# Nanobody variants against a DUF1653 domain-containing protein

The starting design was a 120-residue nanobody modelled against a DUF1653 domain-containing protein, with all three complementarity-determining regions (CDRs) resting on a surface of target strands and adjoining loops. Every structure and binding outcome described here was computed, and none was measured.

Target sequence: MLHPVNQPVDLEAVFPARAPYPRPTGFRWQGRRYRVEEVHLVHERREGATRLLLYSVTADGALIQLLYDSSRARWYLDGVYVEEG

Starting nanobody sequence: QVQLVESGGGLVQAGGSLRLSCAASGSTSSIIITGWYRQAPGKQRELVAAINTDGVTNYGDFVKGRFTISRGNAKNTVYLQMNSLSVEDTAVYYCAAKYVDSGGRFKTYWGQGTQVTVSS

Predicted structure:
């Protein structure tokens, strides 16, 4: 179950010259730095003319979703996965 | 609490196809992402394909449209259709099921692996 957070974050990423998506490597949230340990899944969602990229990543042993708003060049901590039940 | 049973590996000639299956049993409702990884001798384990509960898929760069991950009708089985195989695809292929436990910790169940060998 994805528990929503919806907060902007300062994010470190590589933008590869020959790949379709930036690769997040770390971010800062609430005064702490988190390393992105692995990107498990990336997908695109469109909201009107806005292209959003959603990343399921591990950071600090948790599974989280990061969101990149490509039209505003902004990154967000979208949510944290928790156990169902 | 999840068991993964892999099948479909074997010997195939270059240019050929194989279909791998991964059947999950146990507490499968907690699985968020299921995927295939591979490891050739002397190399690091690498992502082949992944699928989440919404049917969103992702592939390793080397796949280049040759492989397709899909979920069976019962949703407890995940398939990897592998086409246009080459010698570089020779590896042990592992199914992985990824979940979050009650403490919020990310965990992975791994299958035992199935050997895929592509001969020239």
């Amino acid at each position: 179950m994805l528990h929503p957070v919806n907060q902007p974050v300062d994010l470190e990423a590589v933008f590869p010259a020959r790949a379709p998506y930036p690769r997040p490597t770390g971010f800062r949230w609430q005064g702490r730095r988190y390393r992105v340990e692995e990107v498990h899944l990336v997908h695109e969602r469109r909201e009107g003319a806005t292209r959003l990229l959603l990343y399921s990543v591990t950071a600090d042993g948790a599974l989280i979703q990061l969101l990149y708003d490509s039209s505003r060049a902004r990154w967000y901590l979208d949510g944290v996965y928790v156990e169902e039940g | 609490q999840v068991q993964l049973v892999e099948s479909g590996g074997g010997l195939v000639q270059a240019g050929g196809s194989l279909r791998l299956s991964c059947a999950a049993s146990g507490s499968t409702s907690s699985i968020i992402i299921t995927g295939w990884y591979r490891q050739a001798p002397g190399k690091q384990r690498e992502l082949v394909a992944a699928i989440n509960t919404d049917g969103v898929t992702n592939y390793g760069d080397f796949v280049k449209g040759r492989f397709t991950i899909s979920r069976g009708n019962a949703k407890n089985t995940v398939y990897l259709q592998m086409n246009s195989l080459s010698v570089e695809d020779t590896a042990v292929y592992y199914c992985a099921a990824k979940y979050v436990d009650s403490g919020g910790r990310f965990k992975t169940y791994w299958g035992q692996g199935t050997q895929v060998t592509v001969s020239s």

Residues are numbered sequentially along each chain, without an antibody numbering scheme. Nanobody I33 in CDR1 and N52, V56 and N58 in CDR2 gathered around target L41, with V56 also reaching target H43. Nanobody I32 and V100 shared a hydrophobic patch around target L63 and Y81. From CDR3, K98 and F106 met target H40, and F106 also lay against target T58 and L63 while its backbone hydrogen-bonded to that of target G61. Further hydrogen bonds linked nanobody S102 to target E83 and framework Y37 to target E38.

## 1. I32→V

The CDR1 mutation I32→V was predicted to diminish binding relative to the starting design. Isoleucine had touched target L63 and Y81, whereas valine, one carbon smaller, reached only L63, suggesting poorer coverage of this patch. Elsewhere, nanobody N58 gained a hydrogen bond to the target V42 backbone, and nanobody Y37 lost its bond to target E38.

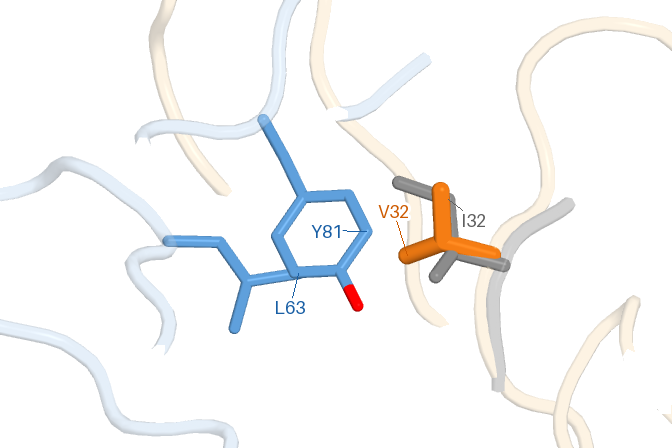
I32→V is shown with the old side chain in gray, the new one in orange, and target L63 and Y81 in blue. Only one of the repeated predictions is pictured each time, with dashes for its possible hydrogen bonds; the text goes by what most predictions agree on, which may be fewer bonds.

## 2. S102→H

With S102→H in CDR3, predicted binding was essentially unchanged, and the mutation was not kept. The backbone hydrogen bond between serine and target E83 gave way to a hydrogen bond from histidine to the same residue, apparently an even exchange.

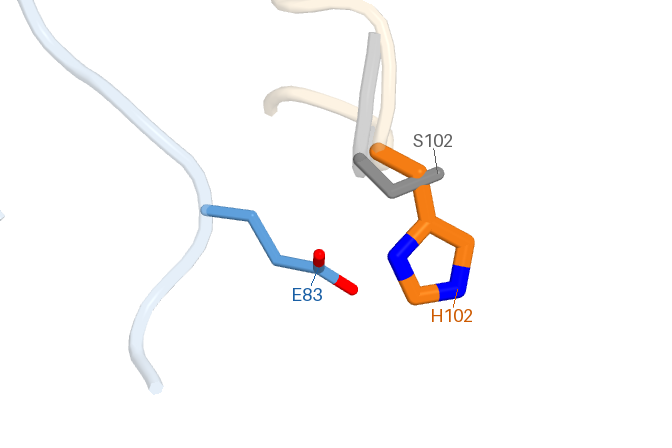
S102→H is shown beside target E83.

## 3. D101→K

The D101→K variant was predicted to bind more weakly than the running best, still the starting design. This CDR3 position only grazed target E83 before and after the charge reversal, and nanobody N58 gained a hydrogen bond to the target V42 backbone. These contacts did not explain the decline.

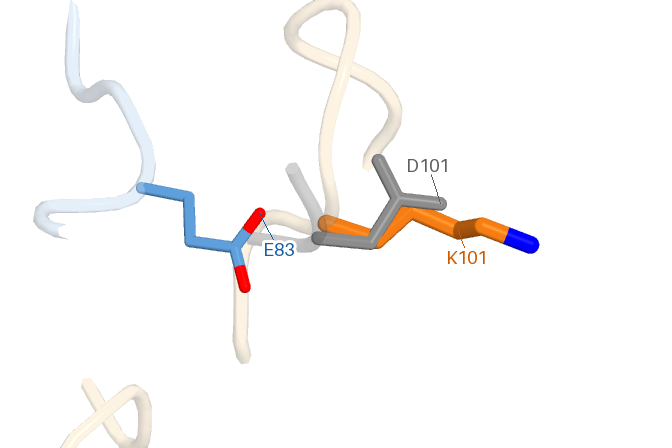
D101→K is shown with target E83.

## 4. D101→S

At the same position, D101→S was predicted to diminish binding greatly. Although aspartate had scarcely met target E83, the serine variant could not be placed reliably on the target. Aspartate may have supported the shape of CDR3, a role that contacts with the target would not reveal.

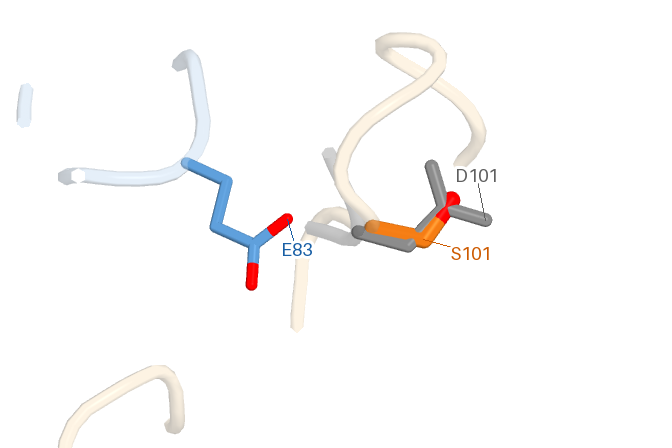
D101→S is shown with target E83.

## 5. K98→Q

The CDR3 variant K98→Q was predicted to bind far worse. Lysine had both rested against target H40 and hydrogen-bonded to it, while glutamine yielded no dependable model of the complex. The shorter, neutral side chain plausibly lacked the reach or charge suited to this site near the acidic target E38.

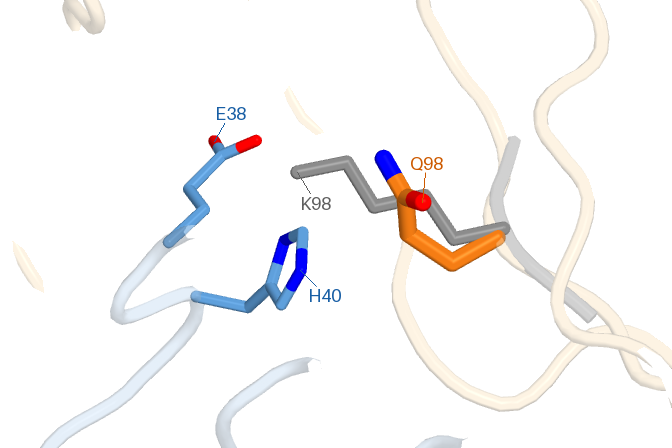
K98→Q is laid onto the earlier design's pose, with target E38 and H40.

## 6. R105→H

Much weaker binding was predicted for R105→H, also in CDR3. Arginine had made only glancing contact with target G61, yet with histidine the position of the nanobody became uncertain. A compact ring may have suited the loop less well than a flexible chain, but the contacts offered no explanation.

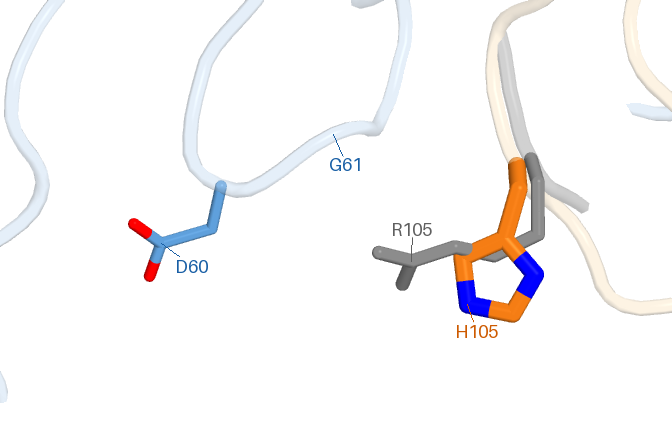
R105→H is shown with target D60 and G61.

## 7. G104→R

G104→R was predicted to diminish binding sharply. The CDR3 glycine had brushed target G61 and A62, whereas arginine lay against target V82. Because glycine permits backbone turns that other residues disfavor, the new contact may have come at the cost of the loop's preferred shape.

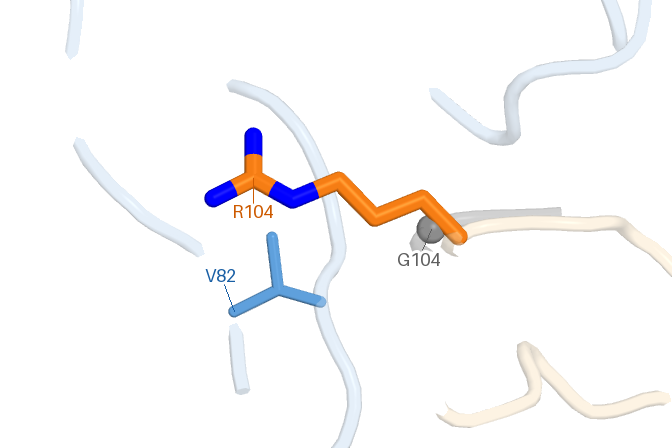
G104→R is shown with target V82.

## 8. I33→V

Carrying I33→V in CDR1, the nanobody was predicted to bind much more weakly. Isoleucine had rested on target L41, and the valine variant had no reliable bound arrangement. The missing carbon may have mattered for packing against the target or within the nanobody itself.

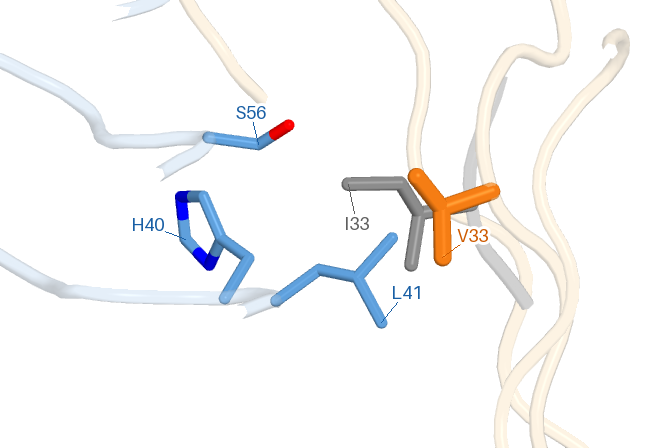
I33→V is shown with target H40, L41 and S56.

## 9. V56→L

In CDR2, V56→L gave a variant predicted to bind far worse. Valine had fitted against target L41 and H43, but no trustworthy placement emerged with leucine. Both are hydrophobic, so the greater length or different branching of leucine was the likelier cause.

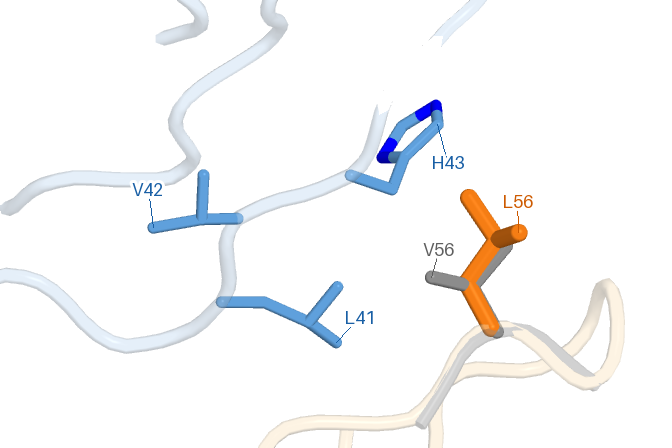
V56→L is laid onto the earlier design's pose, with target L41, V42 and H43.

## 10. R105→Q

The CDR3 mutation R105→Q was predicted to diminish binding. Glutamine settled against target G61, which arginine had only skimmed, but nanobody V100 lost contact with target L63. Closer contact in one part of the loop may thus have disturbed hydrophobic packing in another.

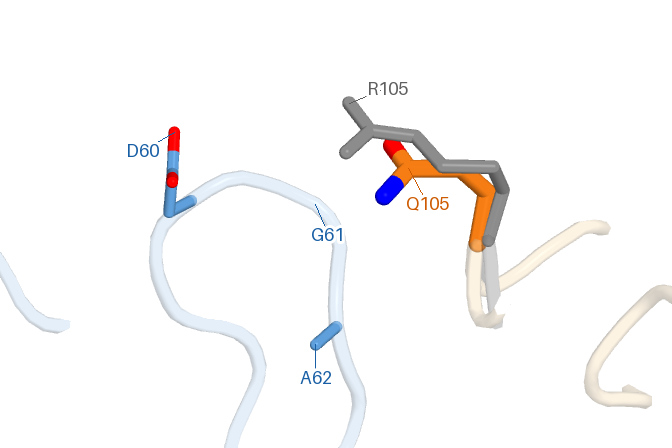
R105→Q is shown with target D60, G61 and A62.

## 11. N58→Q

The CDR2 variant N58→Q was predicted to bind about as well as the running best and was not carried forward. The longer amide kept the contact with target L41, extended to target V42 and hydrogen-bonded to its backbone. Meanwhile, nanobody Y37 lost its bond to target E38, and the added contacts brought no net benefit.

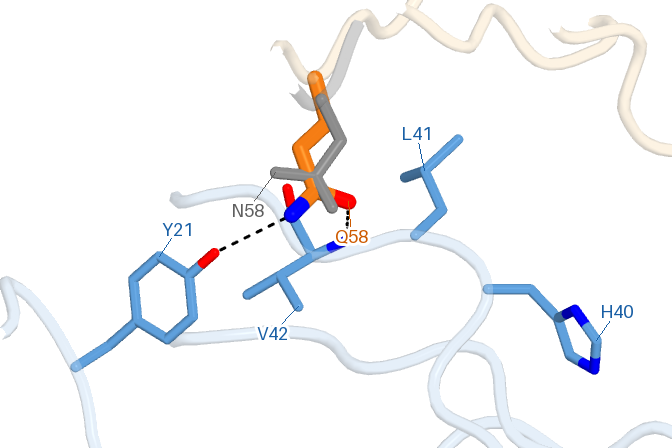
N58→Q is shown with target Y21, H40, L41 and V42.

## 12. V100→W

A large loss of binding was predicted for V100→W in CDR3. Valine had nestled against target L63, Y81 and V82, whereas the tryptophan variant could not be positioned with confidence. The indole ring was probably too bulky for the space, despite its hydrophobic character.

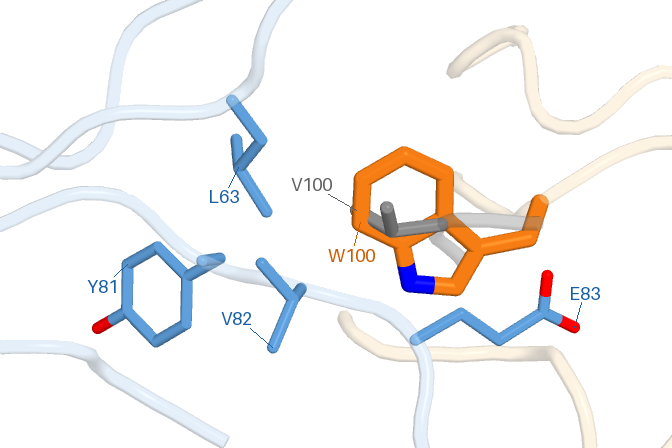
V100→W is shown with target L63, Y81, V82 and E83.

## 13. V100→I

The V100→I variant was predicted to bind much more weakly. Isoleucine retained target Y81 and V82 but exchanged the contact with target L63 for one with the charged E83. Together with the tryptophan result, this suggested a closely fitted site with little room for even one more carbon.

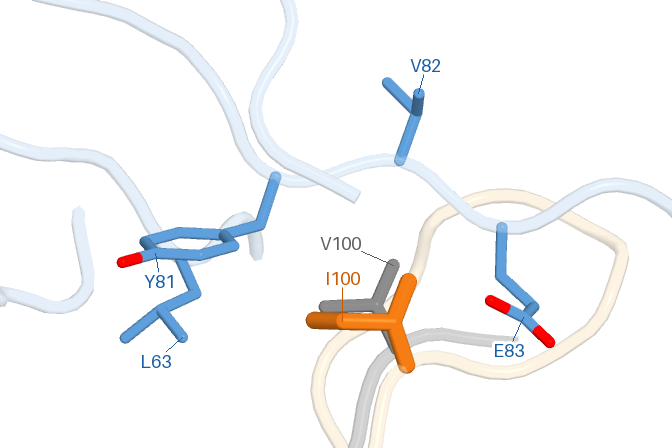
V100→I is shown with target L63, Y81, V82 and E83.

## 14. N52→V

N52→V in CDR2 was predicted to diminish binding severely. Asparagine had lain against target L41, and valine left the bound arrangement unresolved. Although valine might seem a natural partner for leucine, its branching or the loss of the amide may have unsettled the CDR2 loop.

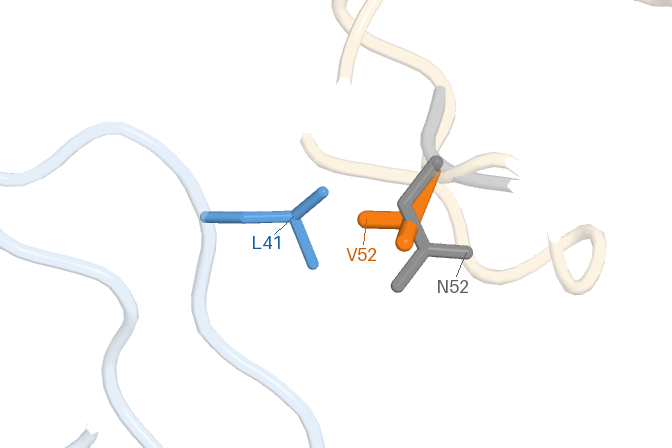
N52→V is laid onto the earlier design's pose, with target L41.

## 15. R105→Y

With R105→Y in CDR3, the nanobody was predicted to bind far worse, leaving the starting design as the running best. Arginine had been marginally in touch with target G61, and tyrosine gave no credible placement. Both ring-bearing replacements fared worse than glutamine, consistent with a preference for a long, flexible side chain.

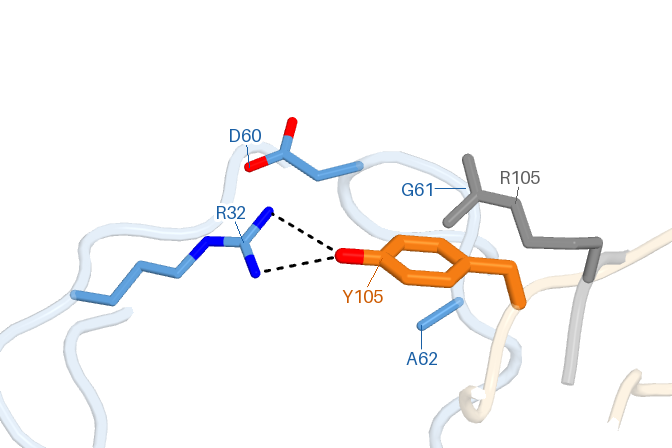
R105→Y is shown with target R32, D60, G61 and A62.

## 16. N58→G

The CDR2 variant N58→G was predicted to bind more tightly and became the running best. Asparagine had pressed against target L41, whereas glycine only grazed target L41 and V42, and nanobody I33 also lost its contact with L41. The contacts therefore did not account for the gain. Removing the side chain may have eased crowding or allowed the backbone to relax.

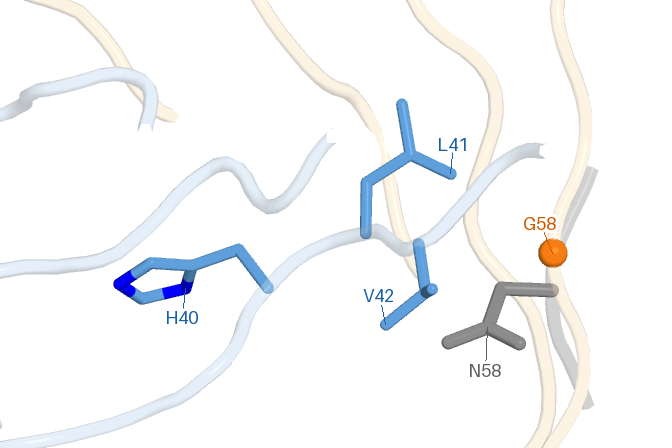
N58→G is shown with target H40, L41 and V42.

## 17. V56→D

Added to the N58→G design, V56→D was predicted to boost binding and was carried forward. In this background, the CDR2 valine had contacted only target H43. Aspartate preserved that contact and added a hydrogen bond to the histidine, although nanobody Y37 lost its bond to target E38. A short carboxylate side chain probably complemented the polar histidine in a way that neither valine nor leucine could.

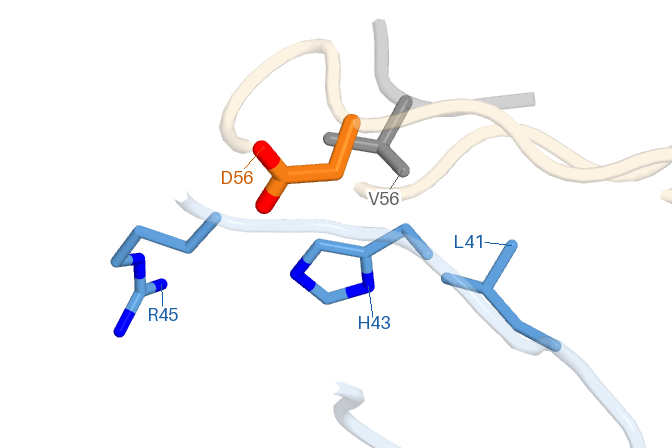
V56→D is shown with target L41, H43 and R45.

## 18. A50→V

Made on the N58→G + V56→D design, the CDR2 variant A50→V was predicted to bind worse and was not kept. Alanine and valine both sat against target L41, so the contacts left the difference unexplained. The extra methyl groups may have crowded the leucine.

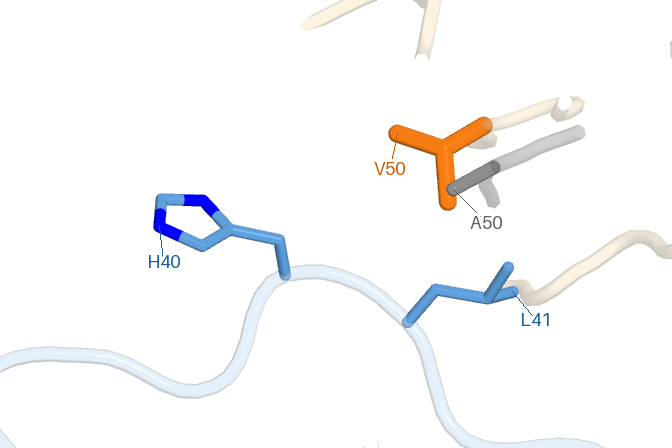
A50→V is shown with target H40 and L41.

## The overall best design

The best design carried V56→D + N58→G and was predicted to bind far more tightly than the start, with a confidently modelled interface.

Final nanobody sequence: QVQLVESGGGLVQAGGSLRLSCAASGSTSSIIITGWYRQAPGKQRELVAAINTDGDTGYGDFVKGRFTISRGNAKNTVYLQMNSLSVEDTAVYYCAAKYVDSGGRFKTYWGQGTQVTVSS

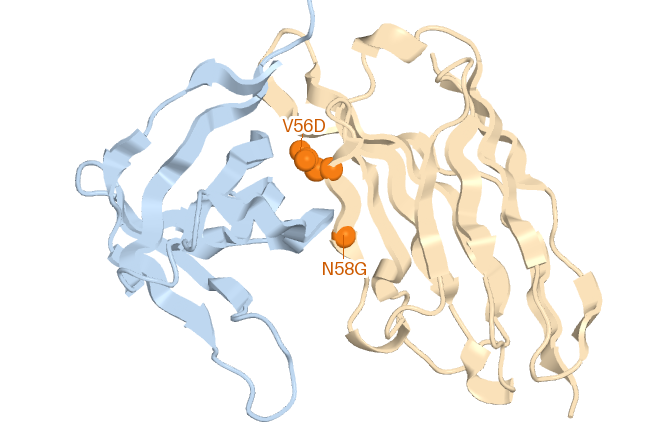
The whole final complex is shown with the target in pale blue, the nanobody in pale orange, and the side chains that differ from the start as orange spheres.

## What this target wants from a binder

On the hydrophobic patch formed by target L63, Y81 and V82, the predictions favored closely sized aliphatic residues: isoleucine at nanobody position 32 and valine at 100. Around target H40, they favored the long, positive nanobody K98, which in the final model also formed a salt bridge with target E38. Nanobody F106 supplied aromatic packing against target H40, T58 and L63 and a backbone hydrogen bond to target G61, although no variant tested it.

Along target L41 to H43, the predictions favored small CDR2 residues: A50 and N52 against the leucine, glycine at 58, and a hydrogen-bonding aspartate at 56 for the histidine. The bond between nanobody Y37 and target E38 appeared dispensable, since the best design lacked it.

The nanobody changes to avoid, by these predictions, were larger hydrophobic residues at 50, 56 and 100, valine at 32, 33 or 52, and glutamine at 98. The models also favored retaining D101, G104 and R105 in CDR3. These residues hardly touched the target, yet every replacement tried was predicted to diminish binding, possibly because they shaped the loop that presented K98, V100 and F106.